Changes to a minibinder against an XRE family transcriptional regulator

The target was an XRE family transcriptional regulator, with this sequence: MALMPDLERDLRSIPAQRELLQLRLLRTVAHAVDAGIPQRVIAANLGVAQPEVSRIVKKLRLQPWARRRSPREVLLEHAAQLIDHDAMMTELTAWDYTYGHDADDDPIGDSYIRGSWDQIERAGDLLSDEDYRALLDATADRRAQANAR

The binder started from this sequence: SNFEDRYTEEEVEEQIDELLDPFEDGLASPEELLNGFVTNLADSRLTYKEFLKVLKKKVEERGSKVFEKVFEEYKVKAMKYMKEHPEKFPGKLQ

Backbone model:
């Protein structure tokens, strides 16, 4: 049975919104902490217990990169209908990717270290084949230059 | 700084996975991963030796040579950092 277009859109959008909410929660707590807001006040405004805010603060201390935007986040924002297609493609086309490589002492190549470009390669349903091809074409010179070292 | 606020072994294990996953996905660099392990140890209830046992277990669960290399690099970085900042690691070198 084919899904109605509105339902199909919601079934794709809601999981993206859920994942984005978790990312934005981390960043909102980070901004509040940087502004000097006490954890008890942060918890009160979020409607959660203070130990939950303390856990988030500890996570941010362990994972400072969680404050950074990522290619996956851009894909999720488009799926969540927070940005349009042109905005997504503009940002992904301009992205300063890191690229995957094999581990130094792995001559057979069975230990692969991923870069941020691998988020595009692993986008799945978040990125159409057409858009993936457009990104490949738009980034070809930069990828060739990265491979040449 | 309060011991009750420091991570339990169970929390350390969970946080190691939360560090390894972004690294495996290309979201974190090797340096950021290693710094995260050092911070996890410093903020935990575990000694260095206890932390190494937990980290080795999690690395072996992943079953790849890249994670074995990460484990060896962590040992060097953590020892160097603890020697340079002993006040941050009371009781860790026992």
């Amino acid at each position: 049975m084919a899904l109605m277009p509105d339902l199909e859109r919601d079934l794709r959008s809601i999981p993206a919104q859920r994942e984005l909410l978790q990312l934005r929660l981390l960043r909102t707590v980070a901004h509040a902490v940087d502004a000097g807001i006490p954890q008890r006040v942060i918890a009160a405004n979020l409607g959660v217990a203070q130990p939950e805010v303390s856990r988030i603060v500890k996570k941010l201390r362990l994972q400072p990169w969680a404050r950074r935007r990522s290619p996956r986040e851009v894909l999720l924002e488009h799926a969540a209908q927070l940005i349009d297609h042109d905005a997504m493609m503009t940002e992904l086309t301009a992205w300063d990717y890191t690229y995957g490589h094999d581990a130094d002492d792995d001559p057979i190549g069975d230990s692969y270290i991923r870069g941020s470009w691998d988020q595009i390669e692993r986008a799945g349903d978040l990125l159409s084949d057409e858009d993936y091809r457009a990104l490949l074409d738009a980034t070809a010179d930069r990828r060739a230059q990265a491979n040449a070292r | 700084s309060n011991f009750e606020d420091r991570y339990t072994e169970e929390e350390v294990e969970e946080q190691i996975d939360e560090l390894l996953d972004p690294f495996e996905d290309g979201l974190a660099s090797p340096e950021e991963l290693l710094n995260g392990f050092v911070t996890n140890l410093a903020d935990s209830r575990l000694t260095y030796k206890e932390f190494l046992k937990v980290l080795k277990k999690k690395v072996e669960e992943r079953g790849s040579k890249v994670f074995e290399k990460v484990f060896e690099e962590y040992k060097v970085k953590a020892m160097k950092y603890m020697k340079e900042h002993p006040e941050k690691f009371p009781g860790k070198l026992q």

All structures and outcomes here were computed, and none was confirmed by experiment.

In the first trial, the Y7M+P30L+V66T variant was predicted to bind worse than the starting design, which remained the template, the best design so far. The binder's Tyr7, in a loop, had rested against target Lys58 and Leu62, and methionine held neither. Leu30 in helix 2 only grazed target Ile113. In helix 4, Thr66 traded valine's packing against target Ser111 and Ile113 for contact with Tyr112, including a hydrogen bond to its backbone.

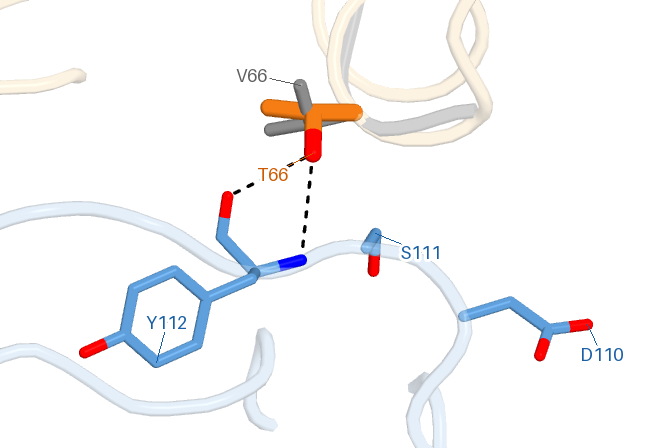
V66T near target Asp110, Ser111 and Tyr112, with the old binder laid onto the new pose, the old side chain gray, the new one orange and target residues blue. In every panel, a dashed line is a polar contact in that particular model; some don't hold up in repeat predictions, and the text doesn't count them.

With Y7M+G36S, the predicted grip on the target was far looser than before. The changes removed the same tyrosine and added a side chain at Gly36 in helix 2, which had just brushed target Leu62. The variant could not be placed reliably, so there were no new contacts to read.

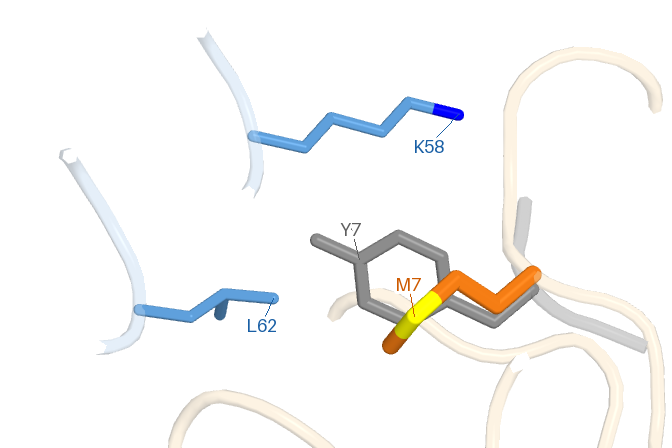
Y7M beside target Lys58 and Leu62.

Under P22N+F23D+E24D, modelled binding was far worse, with no dependable placement. In the template's helix 1, Pro22 lay against target Trp65, Phe23 lay against Ile113, and the backbone of Glu24 hydrogen-bonded to Arg114. Putting a charge beside a greasy isoleucine was a plausible cost, though the trial did not isolate it.

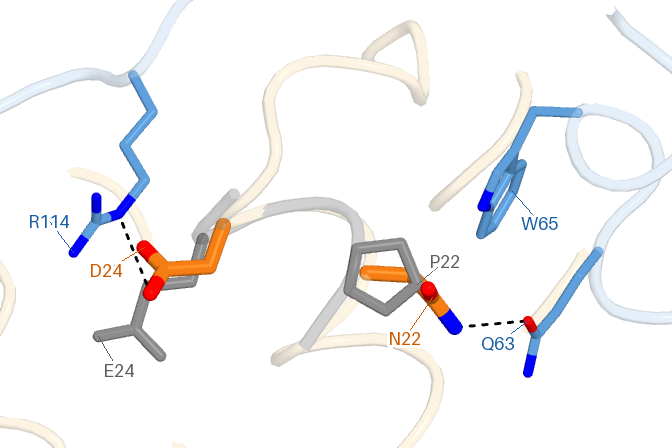
E24D and P22N with target Gln63, Trp65 and Arg114.

Next came L19H, and the binder was predicted to fall far short of the template. Leu19 in helix 1 had packed against target Trp65. The histidine variant had no clear position on the target, perhaps because a polar ring was a poor substitute for an aliphatic side chain there.

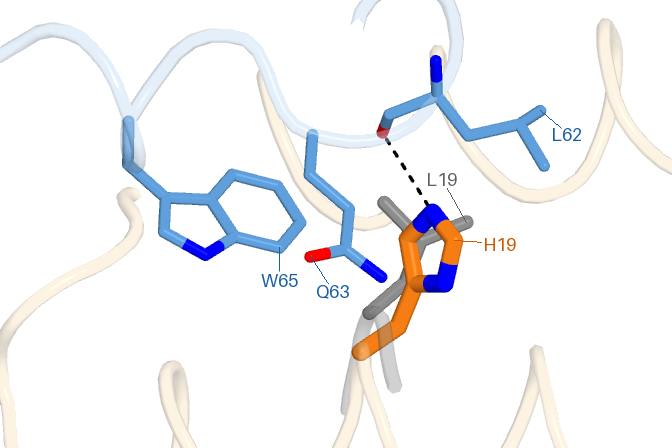
L19H among target Leu62, Gln63 and Trp65.

Following A28P, predicted affinity dropped sharply, and the arrangement of the complex became uncertain. Ala28, in the loop after helix 1, had also touched target Trp65. Proline restricts the backbone and removes its amide hydrogen, which may have disturbed that loop.

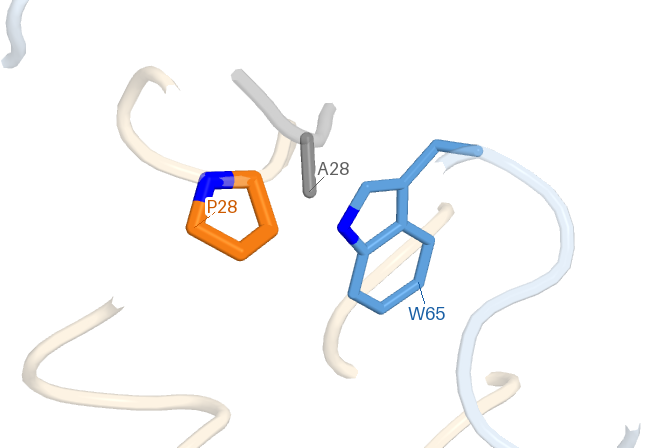
A28P beside target Trp65, with the variant laid onto the earlier design's pose.

The variant with Y7M alone was predicted to bind far worse and could not be positioned with confidence. This suggested that the tyrosine's broad ring gave target Lys58 and Leu62 a surface that flexible methionine could not supply. The milder loss in the first trial hinted that P30L, V66T or both had partly compensated.

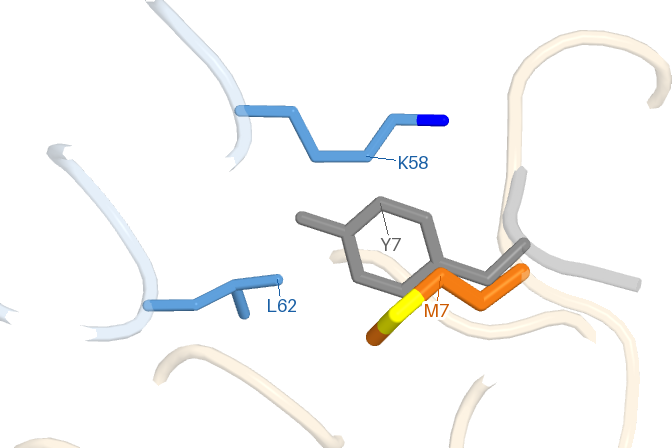
Y7M with target Lys58 and Leu62.

The Q15V+P22L variant's computed hold was much weaker than the template's, and its contacts were unresolved. Gln15 and Pro22, both in helix 1, had leaned on target Leu62 and Trp65 respectively. Offering aliphatic side chains to these hydrophobic partners was evidently not enough, although either change could have caused the loss.

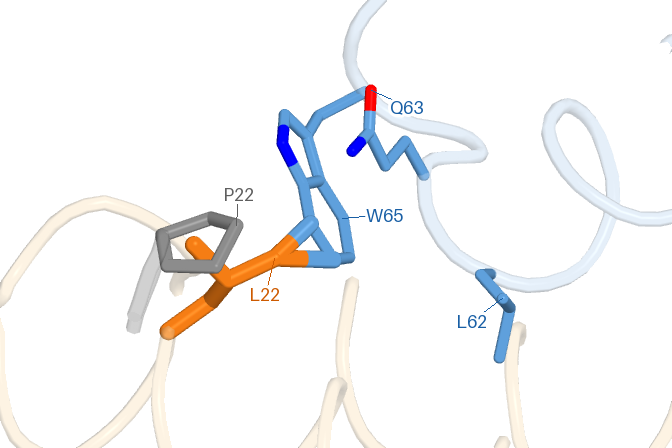
P22L near target Leu62, Gln63 and Trp65.

Under E18F, predicted binding was far poorer, and no trustworthy complex emerged. Glu18 in helix 1 had hydrogen-bonded to target Gln63 through its backbone, which phenylalanine could in principle also do. That contact therefore did not explain the result, though losing a negative charge near target Lys59 may have mattered.

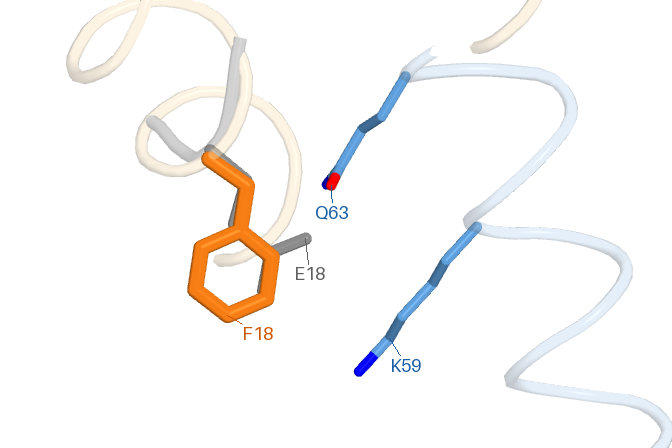
E18F beside target Lys59 and Gln63.

With E18H+E32F, the binder was predicted to underperform the template by a wide margin, again without a reliable placement. Besides replacing Glu18, this removed Glu32 of helix 2, which had packed against target Trp65 and formed a salt bridge with Arg68. Phenylalanine had no charge to offer that arginine.

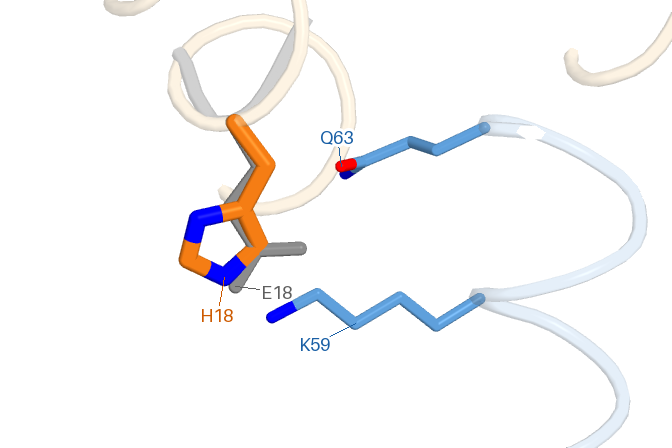
E18H near target Lys59 and Gln63, with the variant laid onto the earlier design's pose.

After L19F+E32L, computed affinity fell steeply, leaving no credible new contacts. Both original residues had touched target Trp65. A bulkier ring at position 19 may have crowded it, and leucine at 32 could not keep the salt bridge to target Arg68, but the two effects were not separated.

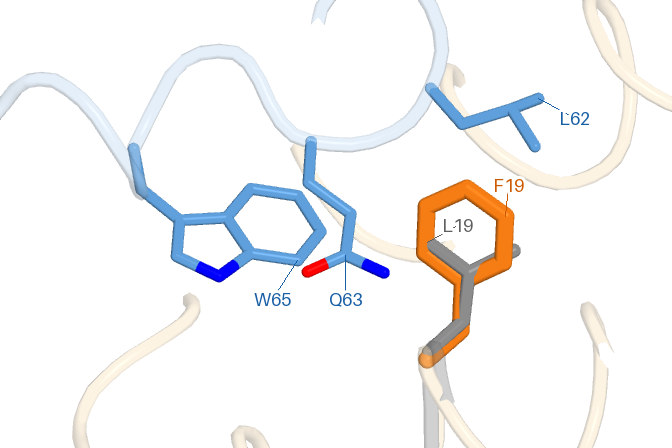
L19F among target Leu62, Gln63 and Trp65, with the variant laid onto the earlier design's pose.

The F23D+E24R+A28S variant was predicted to bind far worse, with its position in doubt, so the starting design was still the template. Aspartate again replaced the ring that had met target Ile113, Arg24 put a positive charge where the binder had met Arg114, and serine made a contact point for Trp65 more polar. Any of these could have hurt.

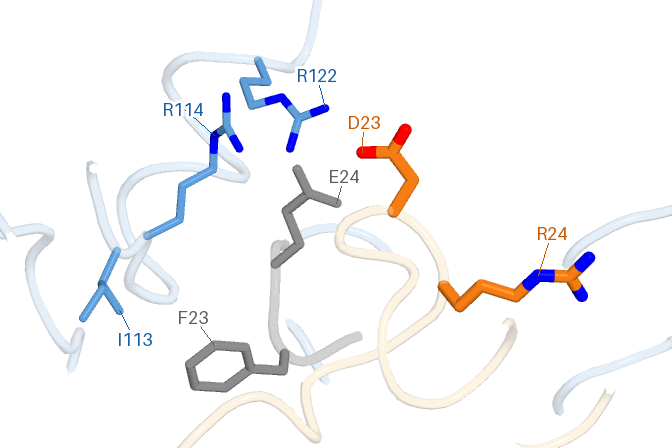
F23D and E24R near target Ile113, Arg114 and Arg122, with the variant laid onto the earlier design's pose.

The G36S+V66T variant's predicted grip was tighter than before, and it became the template. Where glycine had hardly reached target Leu62, Ser36 hydrogen-bonded to that residue's backbone and packed against Trp65. Thr66 gave up target Ile113, kept Ser111 and bonded to the backbone of Tyr112. Small hydroxyl side chains seemed to suit these stretches of accessible backbone. Each change had appeared earlier alongside Y7M, which probably masked any benefit, but neither was tried alone.

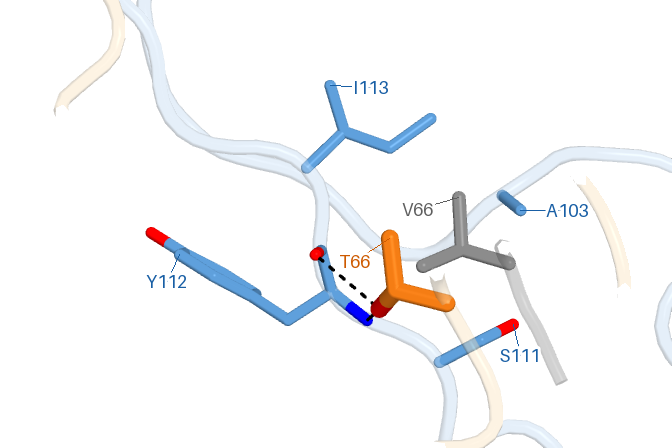
V66T with target Ala103, Ser111, Tyr112 and Ile113.

Under L27F, modelled binding was better, and the change was carried forward. This loop residue kept its backbone hydrogen bond to target Arg68, while the new ring settled against Ser70, Arg72 and Gln119. The likely benefit was extra packing, since a flat ring can lie along the long side chains of arginine and glutamine.

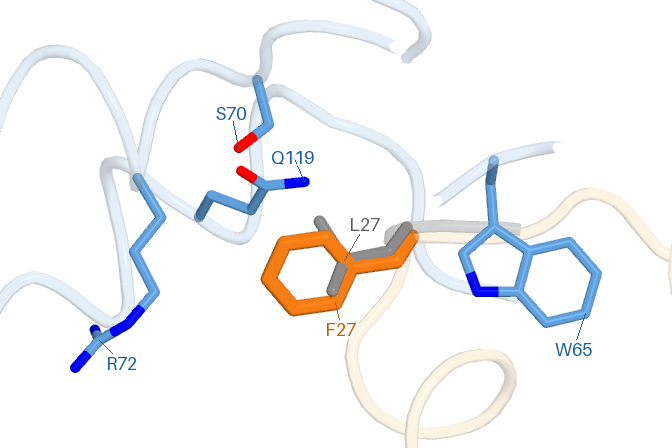
L27F among target Trp65, Ser70, Arg72 and Gln119.

With E24N+A28P, the binder was predicted to do far worse than the new template. Asn24 kept the backbone bond to target Arg114, and Pro28 still touched Trp65. Elsewhere, however, the binder's Leu19 lost target Leu62, and its Pro22 lost Trp65. Since A28P had already been harmful alone, the proline was the likelier cause, perhaps by shifting helix 1.

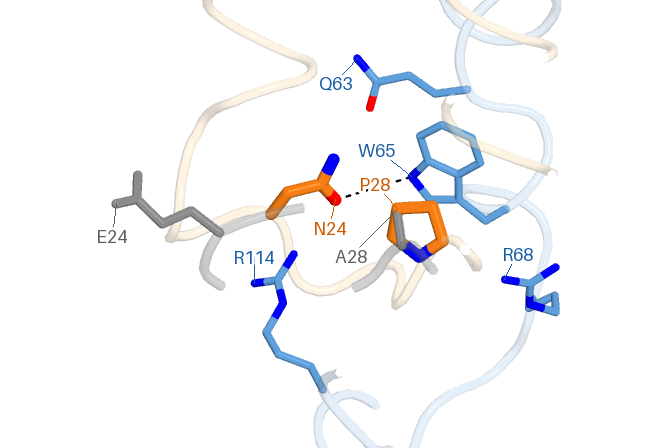
E24N and A28P near target Trp65, Arg68 and Arg114, with the old binder laid onto the new pose.

Following P22N+E24N+N40L, predicted affinity increased, and all three changes entered the template. Asn22 kept proline's packing against target Trp65 and added a hydrogen bond to it. Asn24 retained the backbone bond to target Arg114, adding a side-chain bond to it and a backbone bond to Arg122. Leu40 in helix 2 rested on target Leu62, as asparagine had. The binder's Glu18 also gained a salt bridge with target Lys59. The added polar contacts plausibly helped, though no single change could take the credit.

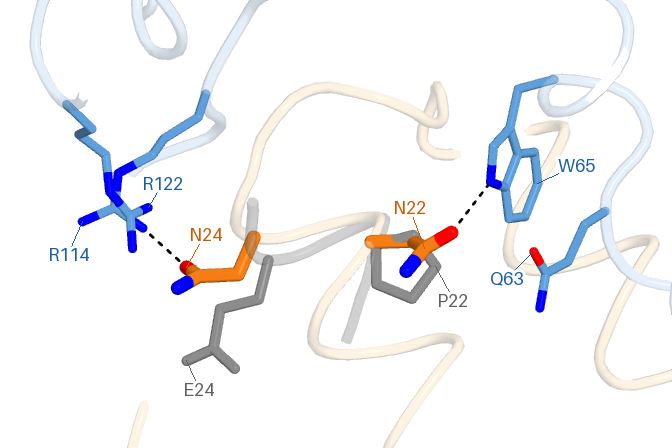
P22N and E24N with target Gln63, Trp65, Arg114 and Arg122.

The L19V+N22Y variant was predicted to bind about as well as the template and was not kept. The shorter Val19 still reached target Trp65 but lost Leu62. Tyr22 gave up the hydrogen bond to target Trp65 while packing against both it and Gln63. Gains and losses may have cancelled.

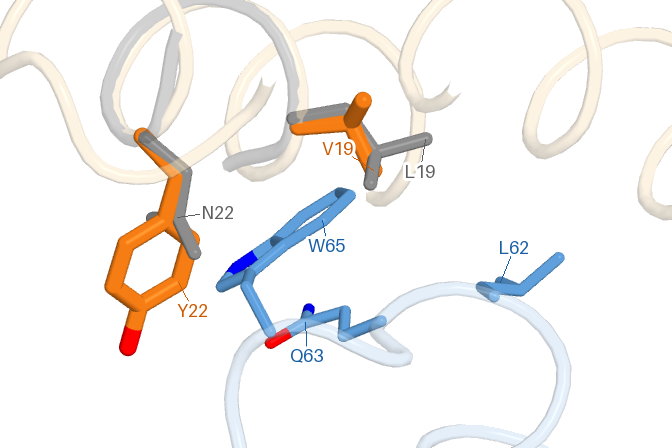
N22Y and L19V beside target Leu62, Gln63 and Trp65.

The Q15H variant's modelled grip was no tighter or looser than before, so Gln15 stayed. Histidine lay against target Leu62 just as glutamine had, suggesting that either side chain could provide this contact from helix 1.

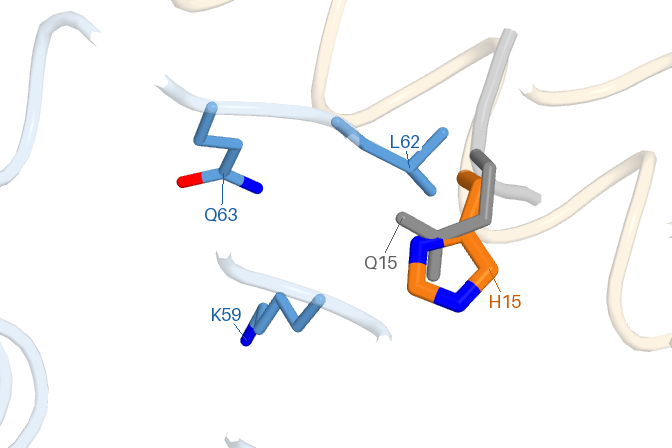
Q15H near target Lys59, Leu62 and Gln63.

Under Y74F, predicted binding was essentially unaffected, and the template stood. Neither residue at this helix 4 position made lasting contact with the target, so the lost hydroxyl probably had no role at the interface.

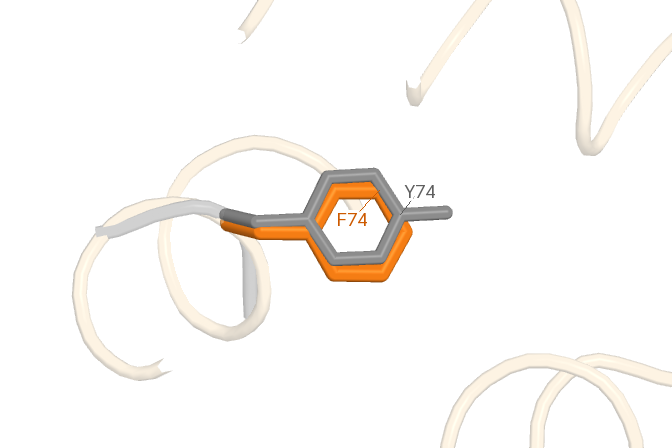
Y74F, with no target residue close enough to be drawn.

The best design overall thus carried P22N+E24N+L27F+G36S+N40L+V66T. It was predicted to bind far better than the start, with a confidently modelled interface, and had this sequence: SNFEDRYTEEEVEEQIDELLDNFNDGFASPEELLNSFVTLLADSRLTYKEFLKVLKKKVEERGSKTFEKVFEEYKVKAMKYMKEHPEKFPGKLQ

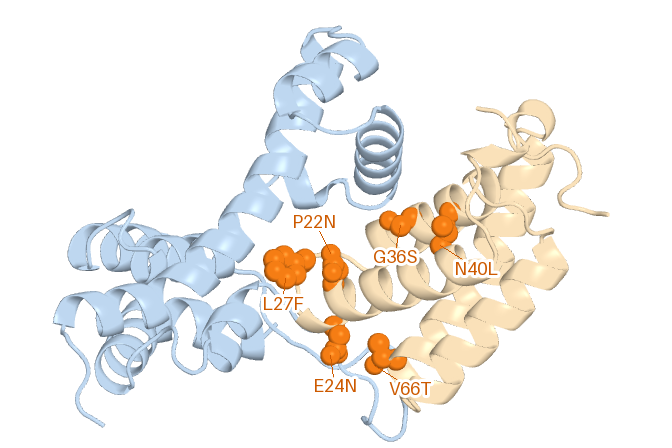
The whole final complex, with the target pale blue, the binder pale orange and the side chains that differ from the start as orange spheres.

The predictions favored a binder that enclosed target Leu62 and Trp65, using tyrosine at binder position 7, an aliphatic residue at 19 and alanine at 28, with leucine fitting at 40. They favored aromatic rings at 23, against target Ile113, and at 27, against Ser70, Arg72 and Gln119. Around this packing they preferred compact hydrogen-bonding side chains, although these were tried only in groups: the binder's Asn22 and Asn24 for target Trp65 and Arg114, and its Ser36 and Thr66 for the target's backbone. Acidic residues at binder positions 18, 25, 32 and 43 paired with target Lys59, Arg122, Arg68 and Arg61 respectively.

The clearest things to avoid, each predicted to be costly alone, were methionine at 7, phenylalanine at 18, histidine at 19 and proline at 28. Aspartate at 23 and hydrophobic replacements for Glu32 were also disfavored, though only ever in the company of other changes.